# A nanobody against a Prevotellaceae glycoside hydrolase

A valine near the target's C-terminus stood out in the starting model, surrounded by side chains from the nanobody's CDR2. The target was a glycoside hydrolase family protein from Prevotellaceae, possibly a single domain of it.

Target: MSDNHQLQRGERFTANMIERQADSLLRADLWKCFEHFKGYGKDALLLTLLAYNVGVGRLLGYGKHQKSKLLRKIEAGDRSFYREYVSFCRYKGKVLSGLVKRRQVEFVLFYIP

Starting nanobody: QVQLQESGGGLVQAGGSLRLSCAASGRGSIQGPPGWFRQAPGKEREFVATVNWHISLAVYADFVKGRFTLSRDNAKNMVYLQMNSLKPEDTAVYYCGAIGPQEHQLNGFIIFYWGQGTQVTVSS

This is the structural model for those sequences.
Amino acid sequence: MSDNHQLQRGERFTANMIERQADSLLRADLWKCFEHFKGYGKDALLLTLLAYNVGVGRLLGYGKHQKSKLLRKIEAGDRSFYREYVSFCRYKGKVLSGLVKRRQVEFVLFYIP
Amino acid sequence: QVQLQESGGGLVQAGGSLRLSCAASGRGSIQGPPGWFRQAPGKEREFVATVNWHISLAVYADFVKGRFTLSRDNAKNMVYLQMNSLKPEDTAVYYCGAIGPQEHQLNGFIIFYWGQGTQVTVSS
């Protein structure tokens, strides 16, 4: 979703997300994602932001695709999921350094130990 | 309510240095670590630097290229951004920002607090 729409440097993507979050229209879009993750406690915000960028199905699974390793680790109480979070860094099959940076910044800003 | 106050901006020559400060005060806890952002006239706000002290992980924007360093003074509840080898392209208003308390966040709202900003001007 947001990653497909904005193929800019990760620094600008992250700042744009924070600024757009304050917009009332963006609040409605984030709320739809949040409904899927509101039961995840302190991780709900981080998961909502990720799902907004990559799609809820990438996290929850869909059809024959199983639930992401990220969610499986979180549900098992494993707090060491940095690598799994940052692994959501592909666009049209290619790892983009801008997306890697964006995931890193998101994780550092929004992760609660 | 959380209050953030930036300071330390000013006018410097290219190649010079400045140290920005961010003081956090007010009621409630900040959920996330402070981050530094900047905005030049006519441009979108962009990320500069952040650090999560709980997991000892720092991330810098690619344009920083080792010129900026984050530090803190826990006794004073201060975060610092040391900026060296400044370039005219670094001219911007610099903000510190942080995620506020997420109490009663059932509606998905994220409260991100900004300071008033501090102007950094680098002359050539």

Nothing was measured: the structures were computed, and each replacement's effect was inferred from how a prediction model rated the interface.

Numbering runs sequentially along each chain, not by an antibody scheme. The valine was target V108, and the nanobody's framework lay nearby, against the helix bearing target E11, A15 and I18. Every replacement was made in the nanobody, and each mutant was built on and compared with the incumbent, the best design so far.

## The target's C-terminal end

I99W, in CDR3, was likely a setback. The isoleucine had rested against target F110, whereas the mutant could not be placed on the target with confidence. Tryptophan is much bulkier and may not have fitted this arrangement of loops, so the starting design stayed.

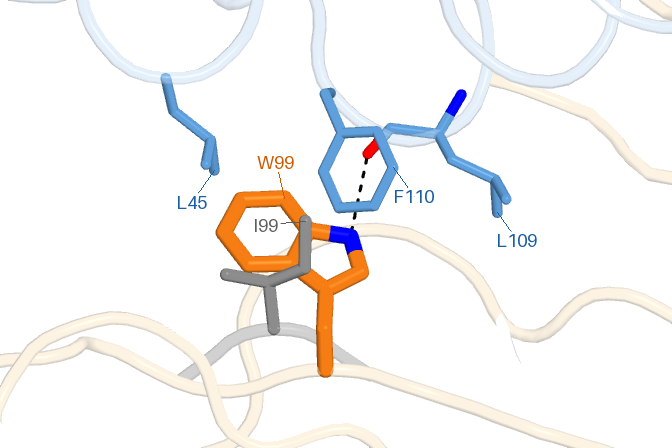
I99W near target L45, L109 and F110, with the old side chain gray, the new one orange and target residues blue. Dashes in these pictures mark polar contacts in a single prediction; the discussion ignores those that don't recur across predictions.

With G32N in CDR1 and H54G in CDR2, the prediction was for far better binding. Glycine 32 had only grazed target L109, but asparagine hydrogen-bonded to the backbone of target L109 and Y111. Glycine 54 gave up most of the histidine's contact with target P113, and nanobody Q102 gained one with target K42. An amide suits exposed backbone, though neither replacement could be credited alone. This mutant became the incumbent.

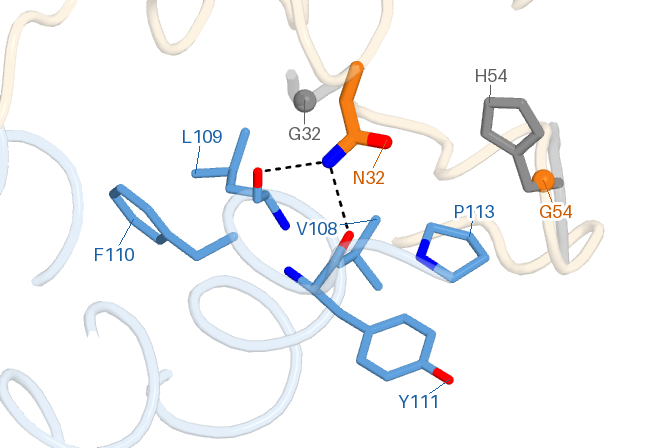
G32N and H54G beside target L109, Y111 and P113.

When I99W was made in this new background, the predicted grip was tighter than before. Where isoleucine had reached only target F110, tryptophan lay against target L45, F110 and I112 and hydrogen-bonded to the backbone of target L109. An indole offers both a broad nonpolar face and an NH donor, which plausibly outweighed losses such as nanobody N32's bond to target Y111. The same replacement had thus fared differently with different surroundings, and now joined G32N and H54G in the incumbent.

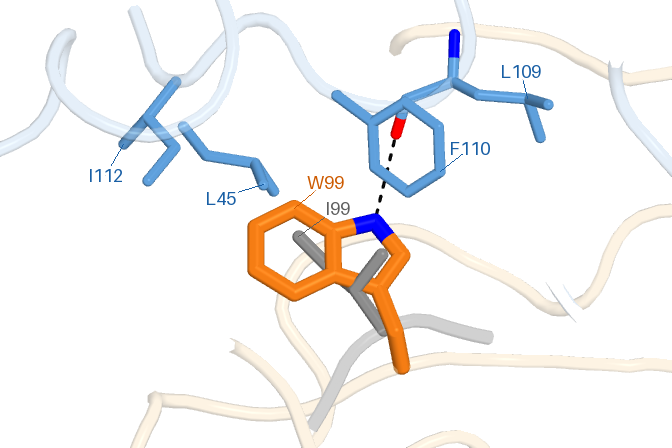
I99W among target L45, L109, F110 and I112.

## CDR1 and the contacts around it

Combining P33A in CDR1 with F109L in CDR3 was expected to make recognition deteriorate sharply. Position 33 had no steady contact either way. Nanobody F109 had nestled against target L30, W31 and F34, but leucine held none of them, and framework contacts with target R12, A15 and E19 vanished. Either the missing ring or the missing proline could have been responsible.

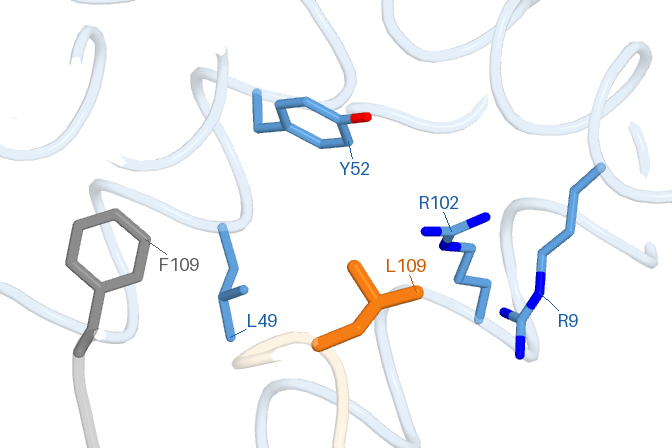
F109L with target R9, L49, Y52 and R102, the old binder laid onto the new pose.

In the mutant carrying N52K in CDR2 and F112Y in CDR3, modelled recognition was far poorer than in the incumbent. Nanobody N52 had hydrogen-bonded to the backbone of target V108 and Y111, while nanobody F112 had leaned on target I18. No reliable pose remained. A long, charged lysine is a poor substitute for a short amide, but the tyrosine's share was unknown.

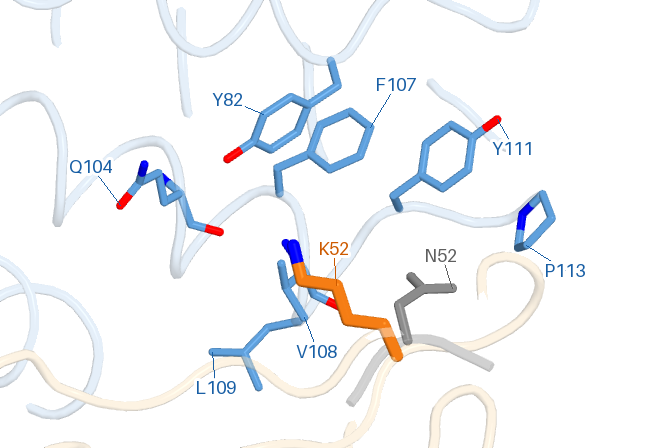
N52K laid onto the earlier pose, near target V108, L109 and Y111.

P34I, in CDR1, was likely a large setback. The proline had made no lasting contact with the target, yet the mutant had no dependable pose. Contacts did not explain this; proline restricts the backbone and may have held the loop in shape.

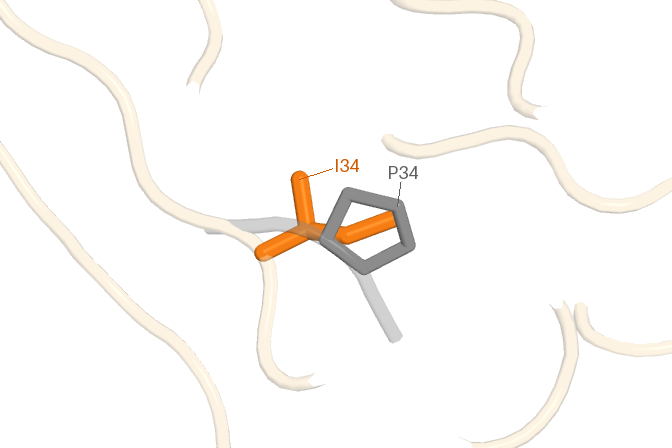
P34I, with no target residue close enough to be drawn.

## CDR3 and its framework neighbours

For L106G with N107T, both in CDR3, binding was predicted to be about the same. Position 106 had no steady partner before or after, and position 107 traded a glancing touch on target R27 for one on target W31. Nanobody V59 lost contact with target Q104. These two CDR3 side chains apparently contributed little, and the incumbent stayed.

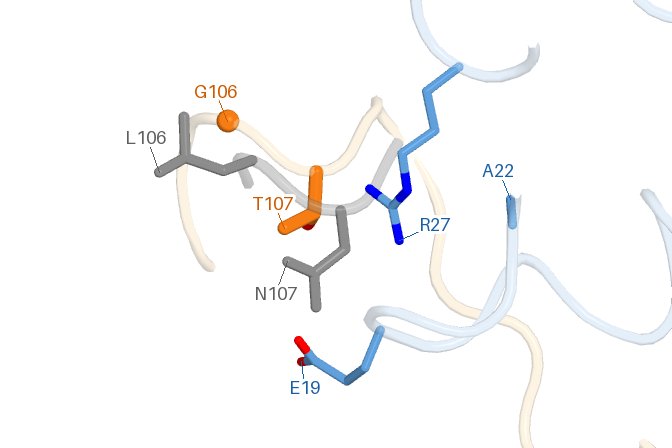
L106G and N107T near target E19, A22 and R27.

The F112P mutant's computed grip was far looser than before. Proline lost the phenylalanine's contact with target I18. Although nanobody W99 gained contact with target L109, framework residues R45, E46 and F47 lost interactions with target E19, R12 and E11, respectively. The ring may have braced the neighbouring framework against that helix.

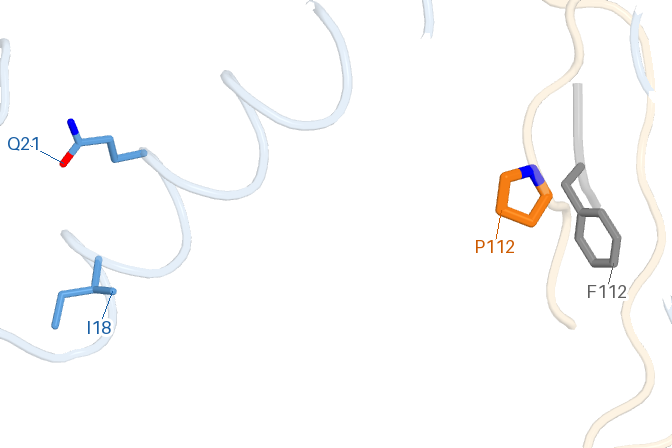
F112P beside target I18 and Q21.

With P33A alone, recognition was expected to deteriorate greatly. Alanine actually reached target V108 and L109, where proline had had no steady partner. However, nanobody W99 left target L45, and nanobody D62 lost its backbone hydrogen bond to target E11. This proline, too, probably mattered for loop shape. Since P33A was so costly by itself, the earlier double mutant could not convict F109L.

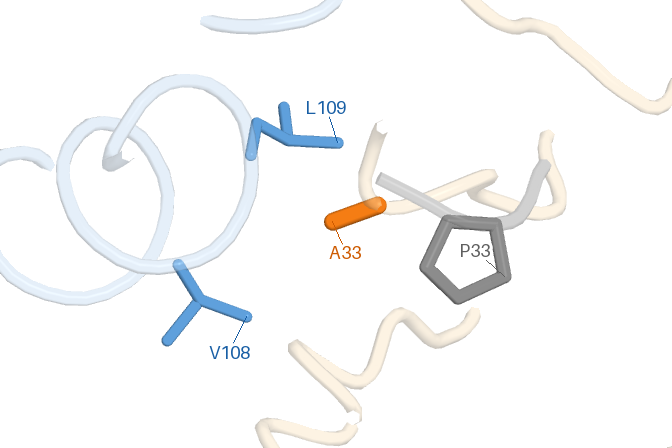
P33A beside target V108 and L109, the old binder laid onto the new pose.

In the N107S and F109Y mutant, predicted recognition fell far below the incumbent's. Serine lost the faint contact with target R27. Tyrosine abandoned target L30, W31 and F34 and merely brushed target L25, while nanobody I110 lost its backbone hydrogen bond to target Q21. A hydroxyl may be unwelcome in that nonpolar patch, though the serine's effect was not separated.

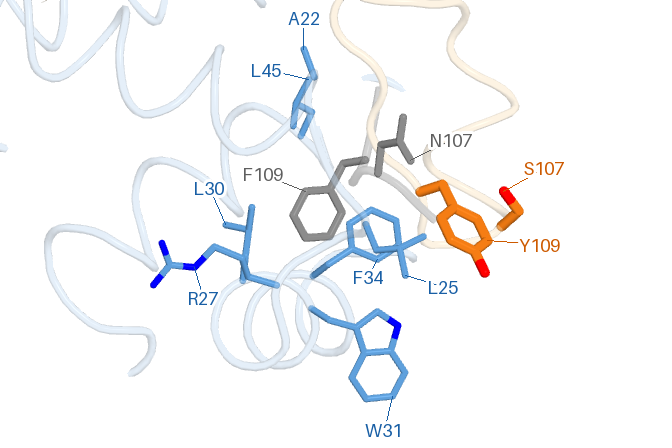
N107S and F109Y with target L25, R27, L30, W31 and F34.

L106G together with G108E, in CDR3, was likely a step backward. Position 106 again had no partner. Glycine 108 had skimmed target Q21 and R27, but glutamate engaged neither. Nanobody F112 gained target F110, yet the bond from nanobody I110 to target Q21 broke, and contacts with target E19 and Q104 went. Because L106G had been tolerated in another pairing, suspicion fell on replacing glycine 108, whose flexibility the loop may have needed.

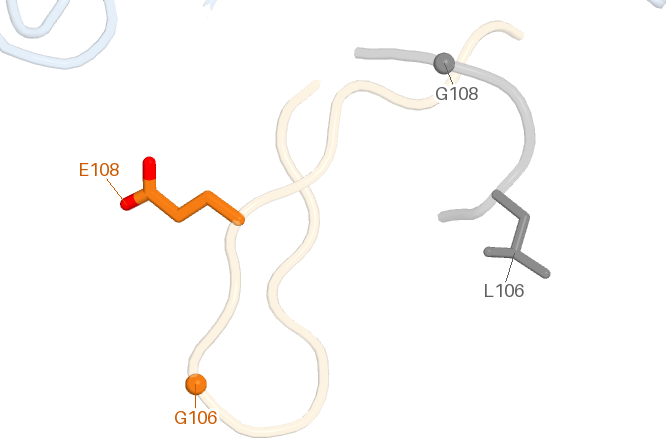
L106G and G108E, the old binder laid onto the new pose, with no target residue close enough to be drawn.

I110V, also in CDR3, was predicted to bind worse. Isoleucine had touched target Q21 and L45 and made a backbone hydrogen bond to that glutamine. Valine kept target L45 and found target L25, but lost the glutamine, and framework contacts with target E11, R12 and E19 were lost too. Removing one carbon apparently changed how the loop was seated.

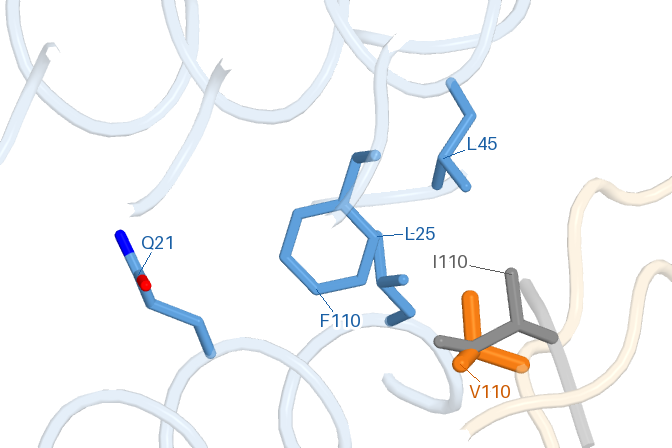
I110V among target Q21, L25, L45 and F110.

## CDR2 and the CDR3 aromatics

The N52L mutant's modelled grip was far looser than the incumbent's. Asparagine's bonds to the backbone of target V108 and Y111 gave way to a complex with no trustworthy pose. Leucine is similar in size but its side chain cannot hydrogen-bond, so this single replacement pointed to the amide itself as important.

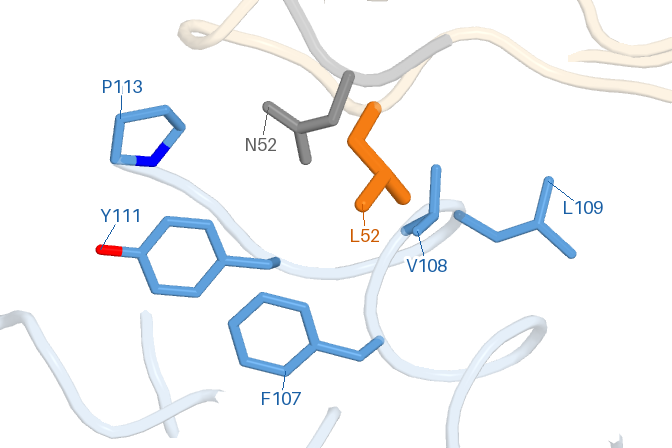
N52L laid onto the earlier pose, near target V108, L109 and Y111.

With F112I, recognition was expected to worsen substantially. Isoleucine left target I18 and only just reached target A22. The pose shifted, and the framework lost interactions with target E11, R12 and E19. Nonpolar character alone was evidently insufficient; the ring's reach and flat shape probably counted.

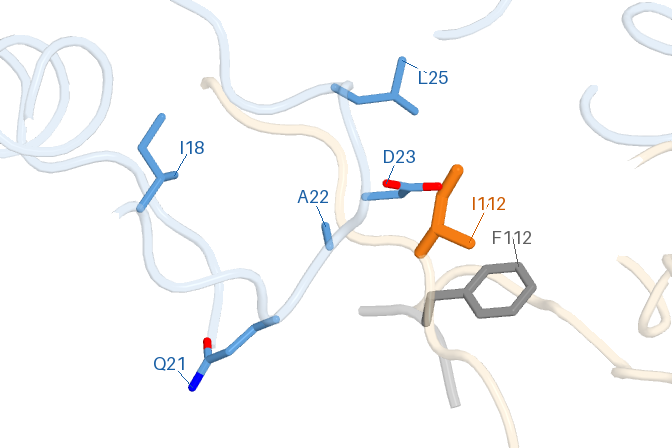
F112I near target I18, Q21 and A22.

In the mutant with I55F in CDR2 and L106R in CDR3, computed recognition was much poorer. Nanobody I55 had lain against target Y111, and nanobody L106 had had no steady partner. The model could not settle on a pose, leaving open whether the larger ring or the added charge was responsible.

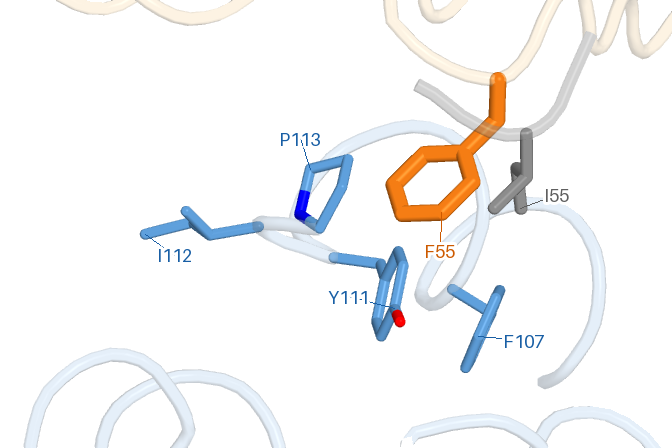
I55F laid onto the earlier pose, near target F107, Y111, I112 and P113.

N52I with F112M was likely a major setback. Both the asparagine's bonds to the target backbone and the phenylalanine's contact with target I18 were removed, and no credible pose emerged. This agreed with earlier results at both positions without apportioning the loss.

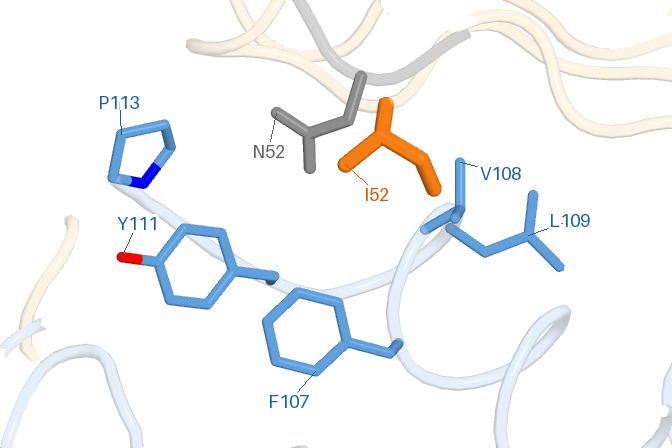
N52I laid onto the earlier pose, near target V108, L109 and Y111.

For F109R, the prediction was far weaker binding. Arginine met target L26 instead of target L30, W31 and F34, and the pose moved. New contacts with target A15 and L25 came at the expense of framework interactions with target E11, R12 and E19. This single replacement suggested that a charged chain could not stand in for a ring on that nonpolar patch.

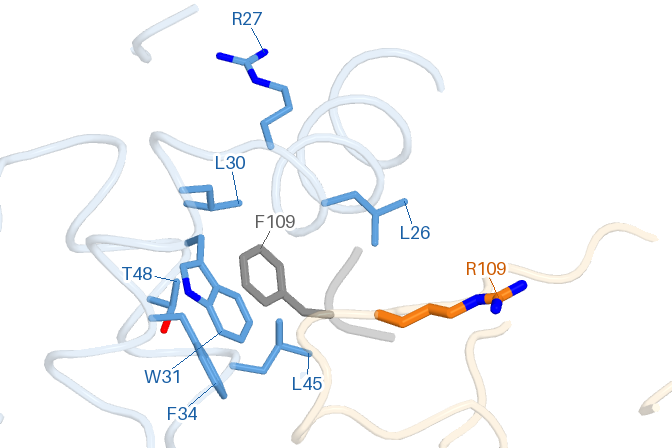
F109R with target L26, L30, W31 and F34.

The F112V mutant's expected grip was much looser than before. Like isoleucine, valine lost target I18 and only grazed target A22. In the shifted pose, nanobody W99 reached target I18 and the framework gained contacts with target A15 and N16, but lost interactions with target E11, R12 and E19. Again, a smaller side chain seemed unable to keep the nanobody seated.

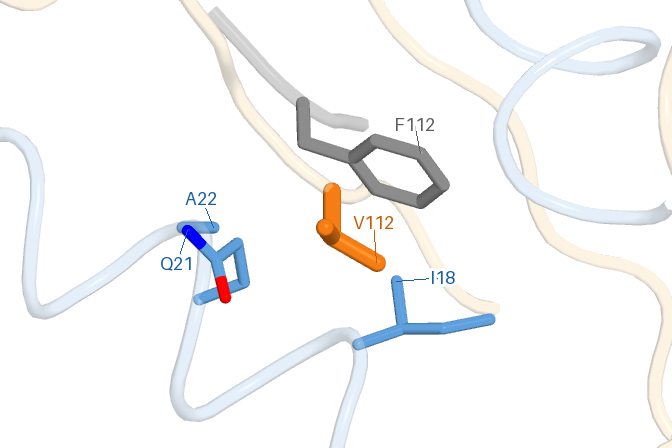
F112V near target I18, Q21 and A22.

## The whole interface

The best design carried G32N, H54G and I99W. It was predicted to bind far better than the start, with moderate confidence in its interface.

Final nanobody: QVQLQESGGGLVQAGGSLRLSCAASGRGSIQNPPGWFRQAPGKEREFVATVNWGISLAVYADFVKGRFTLSRDNAKNMVYLQMNSLKPEDTAVYYCGAWGPQEHQLNGFIIFYWGQGTQVTVSS

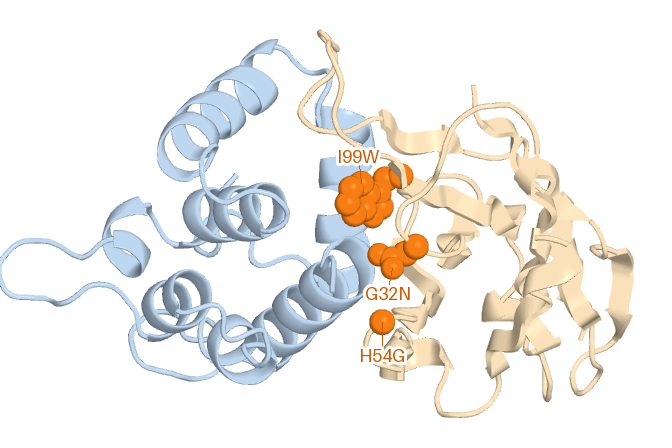
The final complex, target pale blue and nanobody pale orange, with side chains that differ from the start as orange spheres.

The predictions favored hydrogen-bonding partners for the target's C-terminal backbone and large nonpolar side chains for its hydrophobic patches. Nanobody N52 supplied an amide for target V108 and Y111. Nanobody W99 covered target L45, F110 and I112, but helped only once G32N and H54G were present.

In CDR3, the predictions preferred phenylalanine at 109 for target L30, W31 and F34, isoleucine at 110 for target Q21 and L45, and phenylalanine at 112 for target I18. The framework's hold on target E11, R12 and E19 often slipped in poorer mutants, so it appeared worth preserving.

The models argued against removing the amide at nanobody position 52, putting charge at 109, shrinking 110 or 112, and probably replacing glycine 108. They also favored keeping nanobody P33 and P34, although neither steadily touched the target.